Tuning a minibinder against a DUF6285 domain-containing protein

The target is a bacterial DUF6285 domain-containing protein.

Target sequence: MQDRPTYDELLAAVERFLDEEIVPNSEGARRFHGRVAANVIRIVRRELEREEEQLAGEWAGLDGLLGPAEQPQGRSALRDAIAARTEELCGRIRAGEADSGPFRAAVLAHLRRAVRDKLLVSNPAWLEEKTS

Starting binder sequence: SEEEFSEDINPERLLKYPGYLQMFLVYYNNYLRQYPGDPEKAKEKAVEKTRELYGEEVAEVSEAFLDAREN

Structure prediction before any mutation:
């Protein structure tokens, strides 16, 4: 049974308060930081909304670069395994394996997707001219 | 499309600091609001803030990411 209000509903209330009460009634540094705070809340809400699909996509990308592996069950285990496989990838990059050739192209495509996923969470407007 | 970060950005550094890039962009967008006719000033301020909060390496990666997009 999901508790009410949900985590997203709690965050929505904080976001709305910042946007509707704090920022419009603040000036100078307080207004600036109020906007930053509201943006951080939006990032967290989008991250929670998109996390499952983005983790699955990241795992699939790592499978393509490093070879297939059994995807762990459970979100915490999946995050840990993605971190471990990402460190393996970083090791291959440090060893020069992505300096040129098809592996470099594949690594850059994976990175492009990862950056796009982060922009969808942090700054989706950045993508509007390129995707829609 | 692939030019946004492929030649100017070390892939390992982006893979290492993806969450900090998000915070850089939050500051950059807010500085754009503060300096709407001066995106170079907004970039400068966001880079400085990022360096202050997260260090030189994160600031360098963030600046390179933005420069690659704006070229």
């Amino acid at each position: 049974m999901q508790d009410r209000p949900t985590y997203d509903e709690l965050l929505a209330a904080v976001e709305r308060f910042l946007d509707e009460e704090i920022v419009p009634n603040s000036e100078g540094a307080r207004r600036f930081h109020g906007r930053v705070a509201a943006n951080v809340i939006r990032i967290v809400r989008r991250e929670l909304e998109r996390e499952e699909e983005q983790l699955a996509g990241e795992w699939a990308g790592l499978d393509g670069l490093l070879g297939p592996a059994e995807q762990p069950q459970g979100r915490s285990a999946l995050r840990d395994a993605i971190a471990a496989r990402t460190e393996e990838l970083c090791g291959r990059i440090r060893a020069g394996e992505a300096d040129s050739g098809p592996f470099r192209a594949a690594v850059l495509a994976h990175l492009r997707r990862a950056v796009r996923d982060k922009l969808l969470v942090s700054n989706p407007a950045w993508l509007e001219e390129k995707t829609s | 499309s692939e030019e946004e970060f492929s030649e100017d950005i070390n892939p390992e550094r982006l893979l290492k600091y993806p969450g900090y890039l998000q915070m850089f962009l939050v500051y950059y967008n807010n500085y754009l609001r503060q300096y709407p006719g001066d995106p170079e000033k907004a970039k400068e301020k966001a880079v400085e803030k990022t360096r202050e909060l997260y260090g030189e390496e994160v600031a360098e990666v963030s600046e390179a990411f933005l420069d690659a997009r704006e070229n």

All structures and binding outcomes here come from computation, not from measurement.

The starting design is the current lead, and the first mutant makes two changes to it, S6G and M23Q. Binder S6 lies in a loop with no steady partner, while M23, in helix 1, rests against target V40. Is binding lost with this pair? Yes, binding is predicted to decline. No reliable pose emerges, so the new contacts are unknown. Glutamine may be too polar beside a valine, or glycine may loosen the loop, but the two effects cannot be separated.

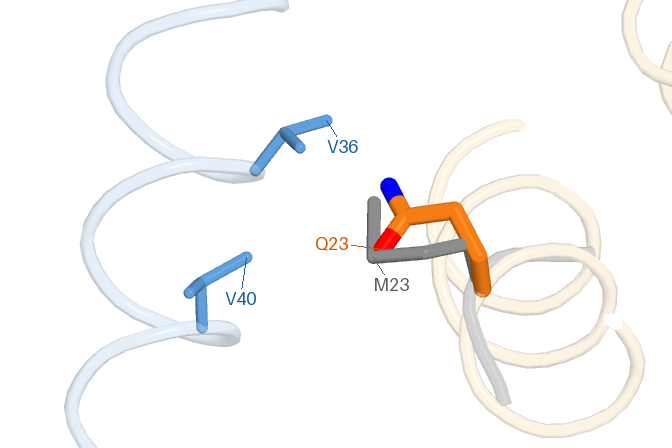
M23Q near target V36 and V40, with the old side chain in gray, the new one in orange and target residues in blue. Dashes in these pictures mark polar contacts in a single prediction; the discussion ignores those that don't recur across predictions.

Binder Q22, in helix 1, touches target K118 and S122. In what direction, if any, would Q22S move binding? In neither; predicted binding stays about where it is, and the change is not kept. Serine still meets K118 but no longer S122, while binder F5 picks up target V115. The full reach of glutamine seems dispensable.

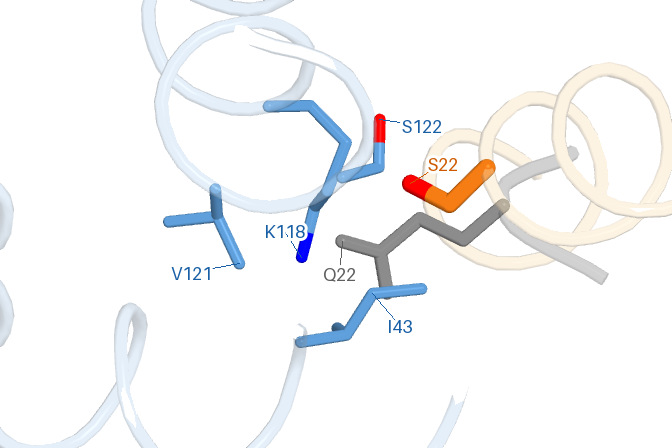
Q22S with target I43, K118, V121 and S122.

Binder P11, early in helix 1, only grazes target I93 and L111. If P11F were the only difference from the current lead, would binding remain the same? Yes, it is expected to remain much the same, so proline stays. The new ring lies against target L108 and L111, a reminder that added hydrophobic contact need not bring a net gain.

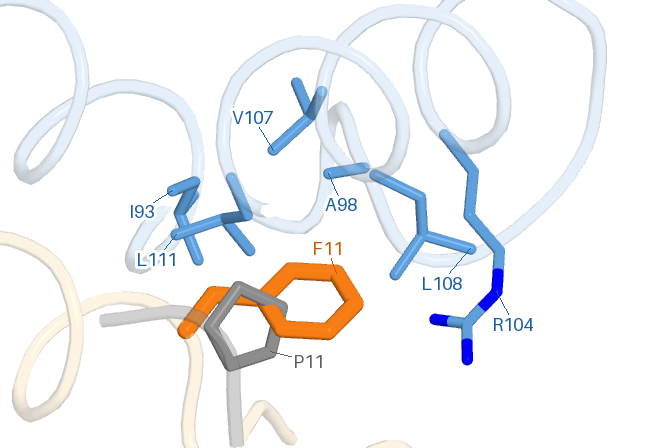
P11F with target I93, A98, R104, V107, L108 and L111.

In helix 1, binder L15 nestles against target L89, C90 and L111, and binder Y27 against target F32 and V36. What happens to affinity when L15Y and Y27R are introduced? Predicted affinity falls sharply, and the binder cannot be placed with confidence. Tyrosine may crowd the first hydrophobic patch, and arginine brings a charge to the second. Either or both could be responsible.

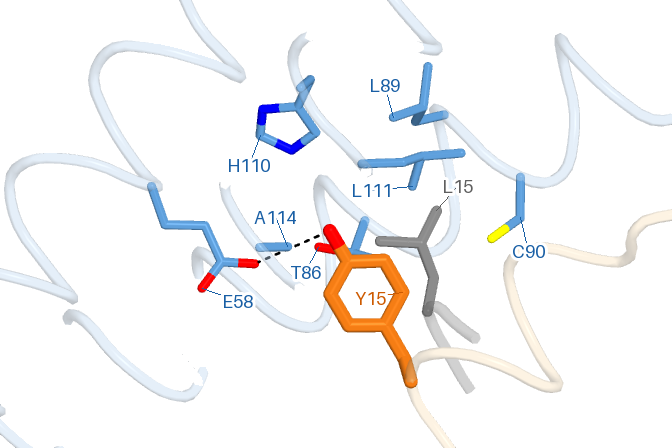
L15Y with target E58, T86, L89, C90, H110, L111 and A114.

Further along helix 1, binder Y31 leans on target F32. Would the Y31L mutant bind more weakly than the current lead, or more strongly? More weakly, by the prediction. There is no dependable pose to inspect, but since leucine is also hydrophobic, the loss suggests that the reach or flat face of an aromatic ring matters beside F32.

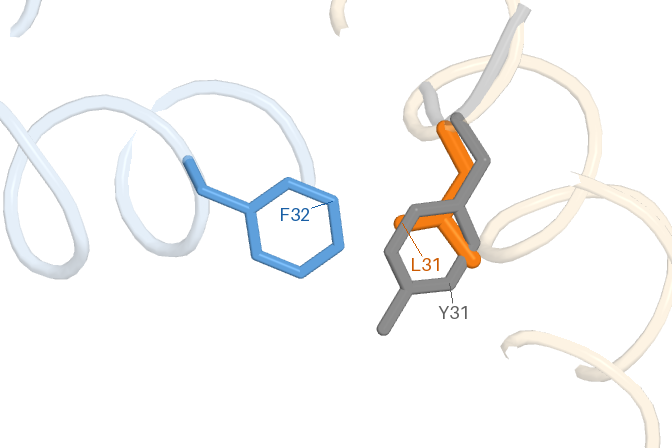
Y31L beside target F32.

L15A alters the binder leucine that meets target L89, C90 and L111. Is binding worse or better with this change? Worse, as computed, and leucine stays. The pose is uncertain, but alanine's lone methyl group probably leaves empty a hydrophobic space that leucine fills. Because this change comes alone, it points to position 15 as important in its own right.

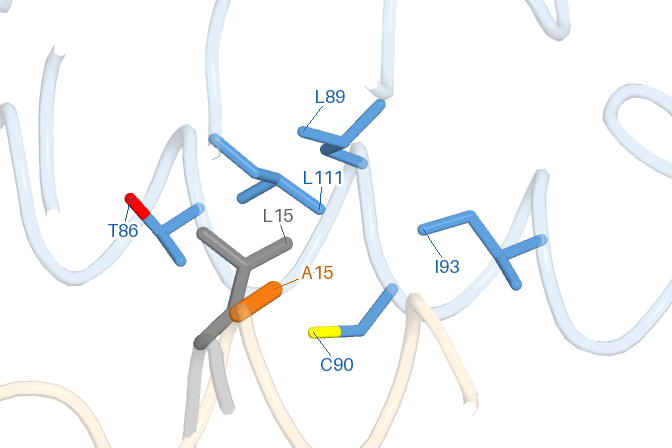
L15A with target T86, L89, C90, I93 and L111.

Binder P18, in helix 1, sits against target K118. Is binding lost with P18D? No, modelled binding is roughly preserved, and the current lead stands. Aspartate also touches K118, but no salt bridge appears. Placing opposite charges side by side evidently does not guarantee a useful pairing.

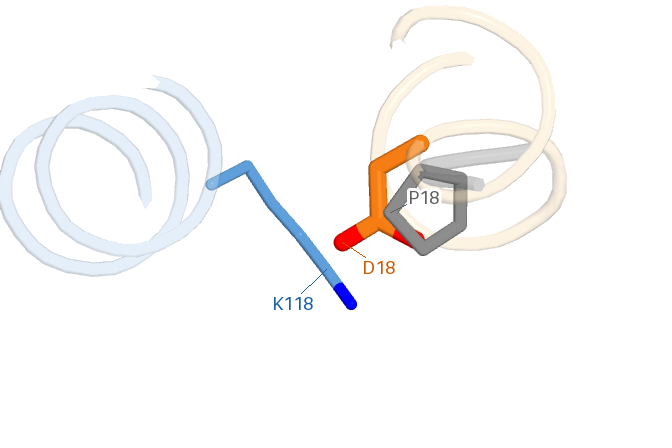
P18D beside target K118.

Q22P replaces the binder glutamine that contacts target K118 and S122. In what direction, if any, would it move binding? Predicted binding essentially stays put, and glutamine is retained. Proline keeps S122 and gives up K118, the reverse of serine at this position. Together these mutants suggest that neither contact is essential on its own.

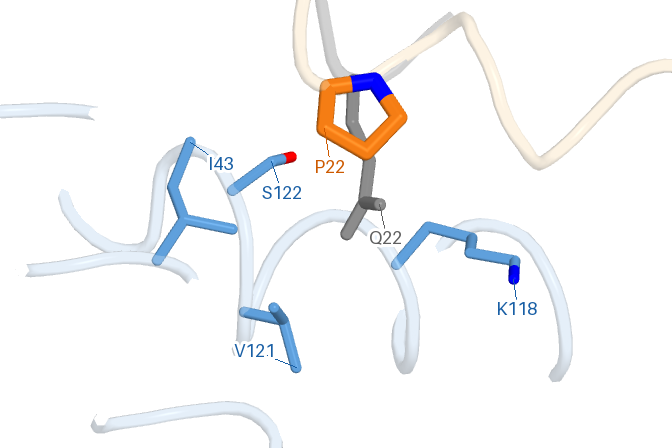
Q22P with target I43, K118, V121 and S122.

Binder E4, in the N-terminal loop, makes no lasting contact with the target. If E4Y were the only difference from the current lead, would binding remain the same? No, it is predicted to increase greatly, and this mutant becomes the current lead. Tyrosine settles against target R112, V115 and L119. Binder E7 and I9 also gain backbone hydrogen bonds to target R104, and binder P11 meets target V107. The ring probably anchors a loose loop by covering nonpolar surface that glutamate suits poorly.

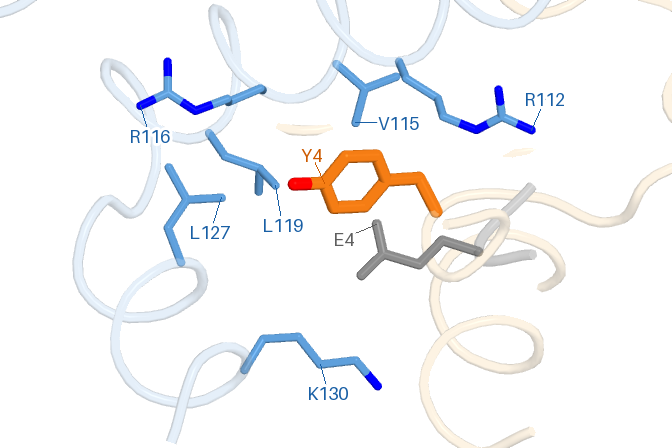
E4Y with target R112, V115, R116, L119, L127 and K130.

Binder E12, in helix 1, touches target C90 and forms a salt bridge with target R94. What happens to affinity when E12N is introduced? Computed affinity falls, so glutamate stays. Asparagine hydrogen-bonds to the backbone of C90 and touches target I93, but the salt bridge is gone. The new neutral contacts apparently cannot make up for the charge pair.

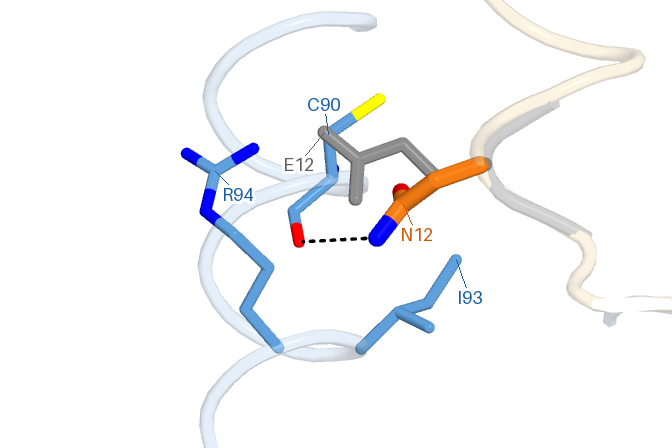
E12N with target C90, I93 and R94.

In helix 1, binder N29 just brushes target N123, and binder N30 lies against target F32 and R35. Would a mutant with N29E and N30Y bind more weakly than the current lead, or more strongly? Far more weakly, the prediction says. E29 hydrogen-bonds to target N123 and W126, and Y30 contacts target F32, H33 and V36. However, binder V26, Y27 and Y31 lose their contacts with target N39, V36 and F32, respectively. The bulky tyrosine may displace its neighbors, though the new charge could also be costly.

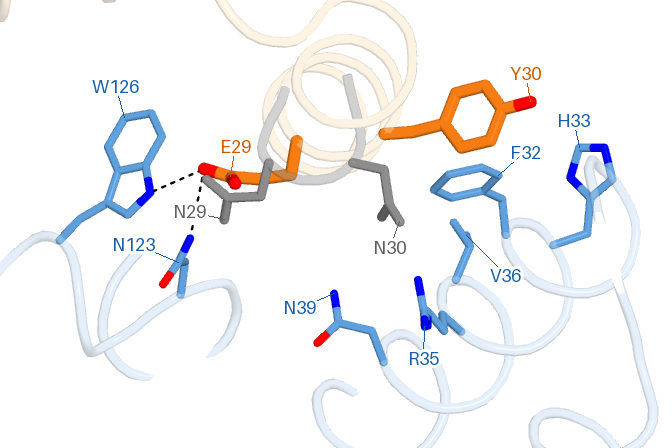
N30Y and N29E with target F32, H33, R35, V36, N39, N123 and W126.

Also in helix 1, binder Y17 has no regular target partner, while binder R33 presses against target R35, bringing positive charges close together. Is binding worse or better with Y17H and R33K? Better, as modelled, and both changes enter the current lead. H17 still has no partner, and K33 touches R35 without the close approach of like charges. Target K118 gains a backbone hydrogen bond with binder P18 and a contact with binder Y20, while binder F5 leaves target L108. Reduced repulsion is a plausible cause, although neither change is tested alone.

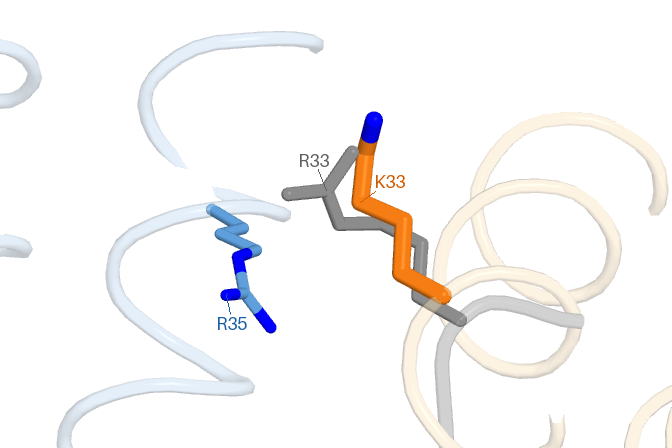
R33K beside target R35.

Binder L66, in helix 3, rests on target W126. Is binding lost with L66F? Yes, predicted binding declines, and the change is dropped. Phenylalanine still meets W126, and binder Y4 and K16 gain target L127 and C90, respectively. But K16 also nears the like charge of target R94, and binder P18 and Y20 lose their links to target K118. The larger ring may shift how the whole binder sits.

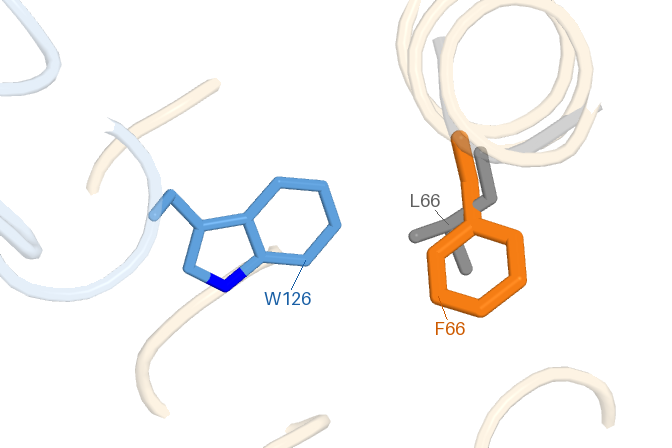
L66F beside target W126.

Binder E7, in the loop, has a backbone hydrogen bond to target R104. In what direction, if any, would E7L move binding? Steeply downward, according to the computation. Leucine hardly reaches R104, binder I9 loses its own bond to that residue, and binder P11 comes away from target I93 and V107. Binder K16 again approaches target R94. A side chain can influence backbone contacts, and glutamate probably helps hold this loop in place near the target's arginines.

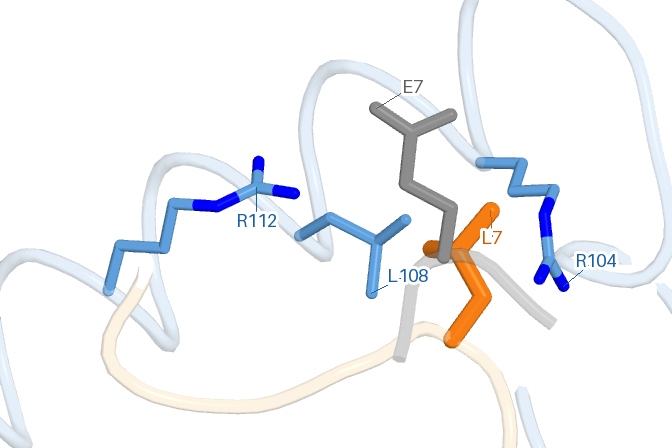
E7L with target R104, L108 and R112.

In helix 1, binder L14 touches target L111, and binder L25 touches target N123 and W126. In helix 3, binder F65 meets target V115, L119 and W126, and binder L66 also meets W126. If L14F, L25F, F65M and L66Q were the only differences from the current lead, would binding remain the same? No, it is expected to decrease greatly. F14 adds V115, but F25 and Q66 lose steady contact, and M65 touches only target L119 and S122. Several contacts elsewhere also disappear. Stripping hydrophobic partners from W126 is a likely cause, though no single change can be blamed.

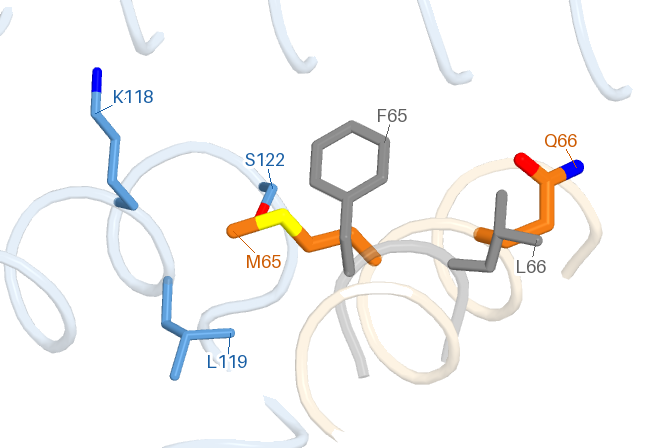
F65M and L66Q with target K118, L119 and S122, the old binder superimposed on the new pose.

Binder E70, in helix 3, has no persistent contact with the target. What happens to affinity when E70L is introduced? Predicted affinity falls, and the current lead is unchanged. Leucine finds no partner either. Binder Y20 loses target K118 and binder K16 moves near target R94, but nothing at position 70 itself explains the result.

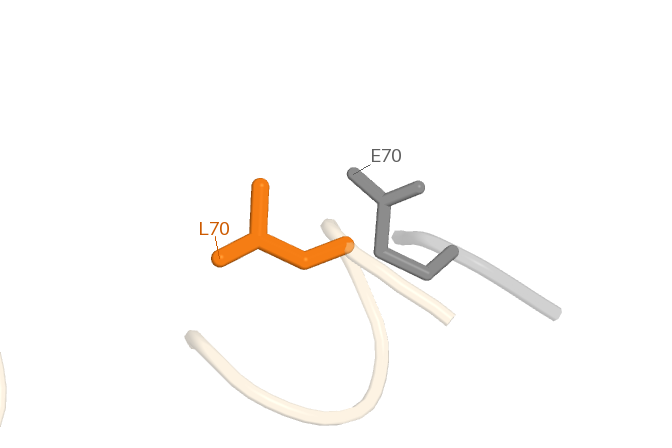
E70L, with no target residue near enough to be drawn.

Binder E2, in the loop, and E70 lack steady partners. Binder P11 touches target I93 and V107, and binder P18 has a backbone hydrogen bond to target K118. Would a mutant with E2Q, P11L, P18L and E70L bind more weakly than the current lead, or more strongly? More strongly, by the prediction, and all four changes are carried forward. L11 lies against target L108 and L111, and L18 against target A114 and V115, while Q2 and L70 remain unengaged. The binder's loop gains contacts with target L108 and L127, though its I9 loses the bond to target R104. Replacing the prolines may improve both the helix and its hydrophobic fit. The credit cannot be assigned, however: P11F reaches the same target leucines without benefit, and E70L alone is unfavorable.

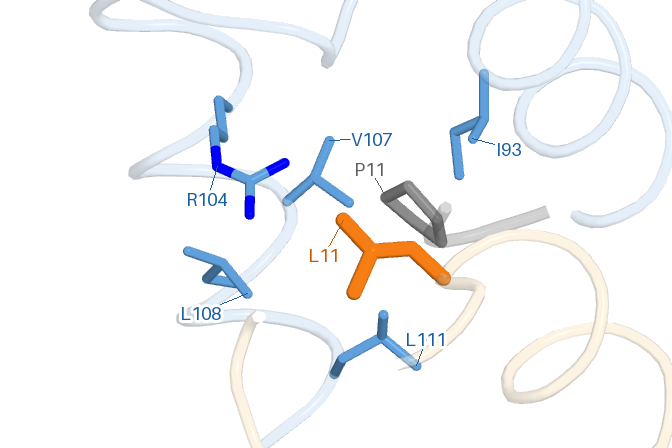
P11L with target I93, R104, V107, L108 and L111.

Binder Y28, in helix 1, lies against target W126. Is binding worse or better with Y28F? Neither; computed binding is about unchanged, so tyrosine stays. Phenylalanine keeps the W126 contact, and binder Q34 picks up target F32. The tyrosine hydroxyl appears to contribute little.

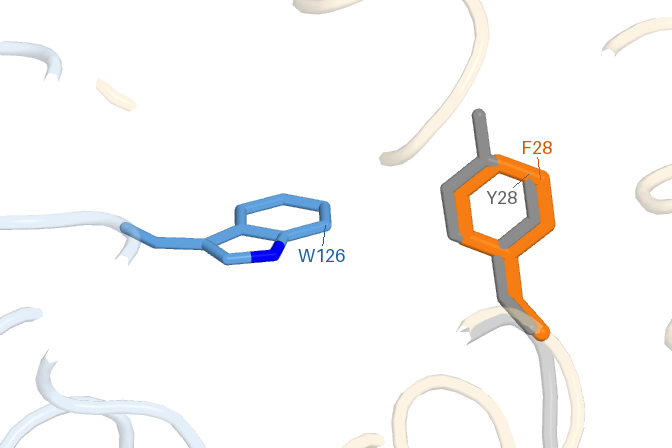
Y28F beside target W126.

Binder Y4 now contacts target R112, V115, R116, L119 and L127, and binder E12 pairs with target R94. Binder L18 touches target A114 and V115, and binder F65 touches target V115 and W126. Is binding lost with Y4S, E12D, L18V and F65W? Yes, predicted binding declines sharply, and none of the changes is kept. D12 preserves the salt bridge, V18 keeps the same partners and W65 adds L119. S4, however, loses hold of the target, binder F5 leaves target L111 and V115, and binder E7 loses its bond to target R104. Removal of the loop's aromatic anchor is the likeliest explanation given the E4Y result, though the other changes may contribute.

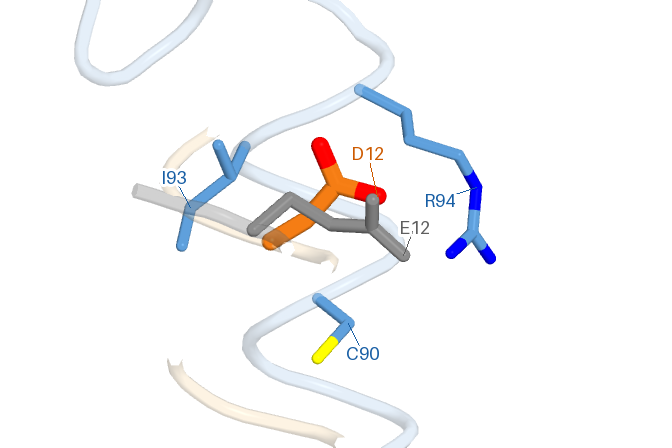
E12D with target C90, I93 and R94.

The best design overall carries E2Q, E4Y, P11L, Y17H, P18L, R33K and E70L. It is predicted to bind far better than the starting design, and its interface is modelled with confidence.

Final binder sequence: SQEYFSEDINLERLLKHLGYLQMFLVYYNNYLKQYPGDPEKAKEKAVEKTRELYGEEVAEVSEAFLDARLN

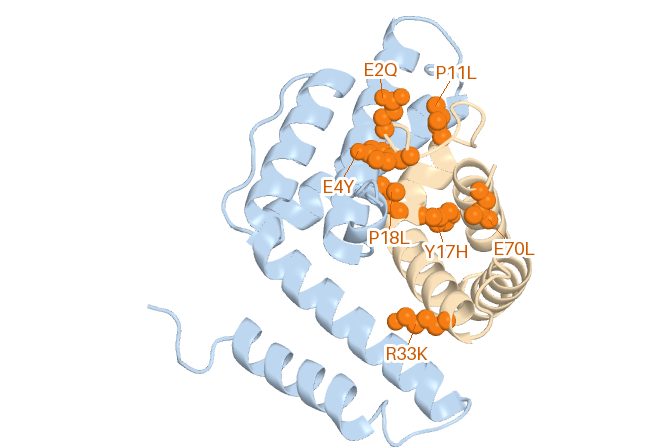
The whole final complex, with the target in pale blue, the binder in pale orange and side chains that differ from the start as orange spheres.

The predictions favor a binder whose N-terminal loop is anchored to this target. The clearest gain comes from tyrosine at position 4, against target R112, V115 and L119. Beside it, binder F5 covers hydrophobic surface, and binder E7 makes a backbone hydrogen bond to target R104 and a salt bridge with target R112.

Along helix 1, they favor leucine at 15 for target L89, C90 and L111, an acidic residue at 12 for target R94, and tyrosine at 31 for target F32. Leucines at 11 and 18, methionine at 23, tyrosine at 27 and lysine at 33 are supported only by combined changes. Binder L25, Y28, F65 and L66 give target W126 hydrophobic surroundings, with either tyrosine or phenylalanine serving at 28. Position 22 tolerates quite different side chains.

The predictions argue against shrinking binder Y4 or L15, removing the charge of binder E7 or E12, and enlarging binder L66 to phenylalanine. Less directly, they discourage polar replacements facing target V40 or W126 and extra bulk at binder position 30. New contacts seem to help only when they fit alongside those that already carry the interface.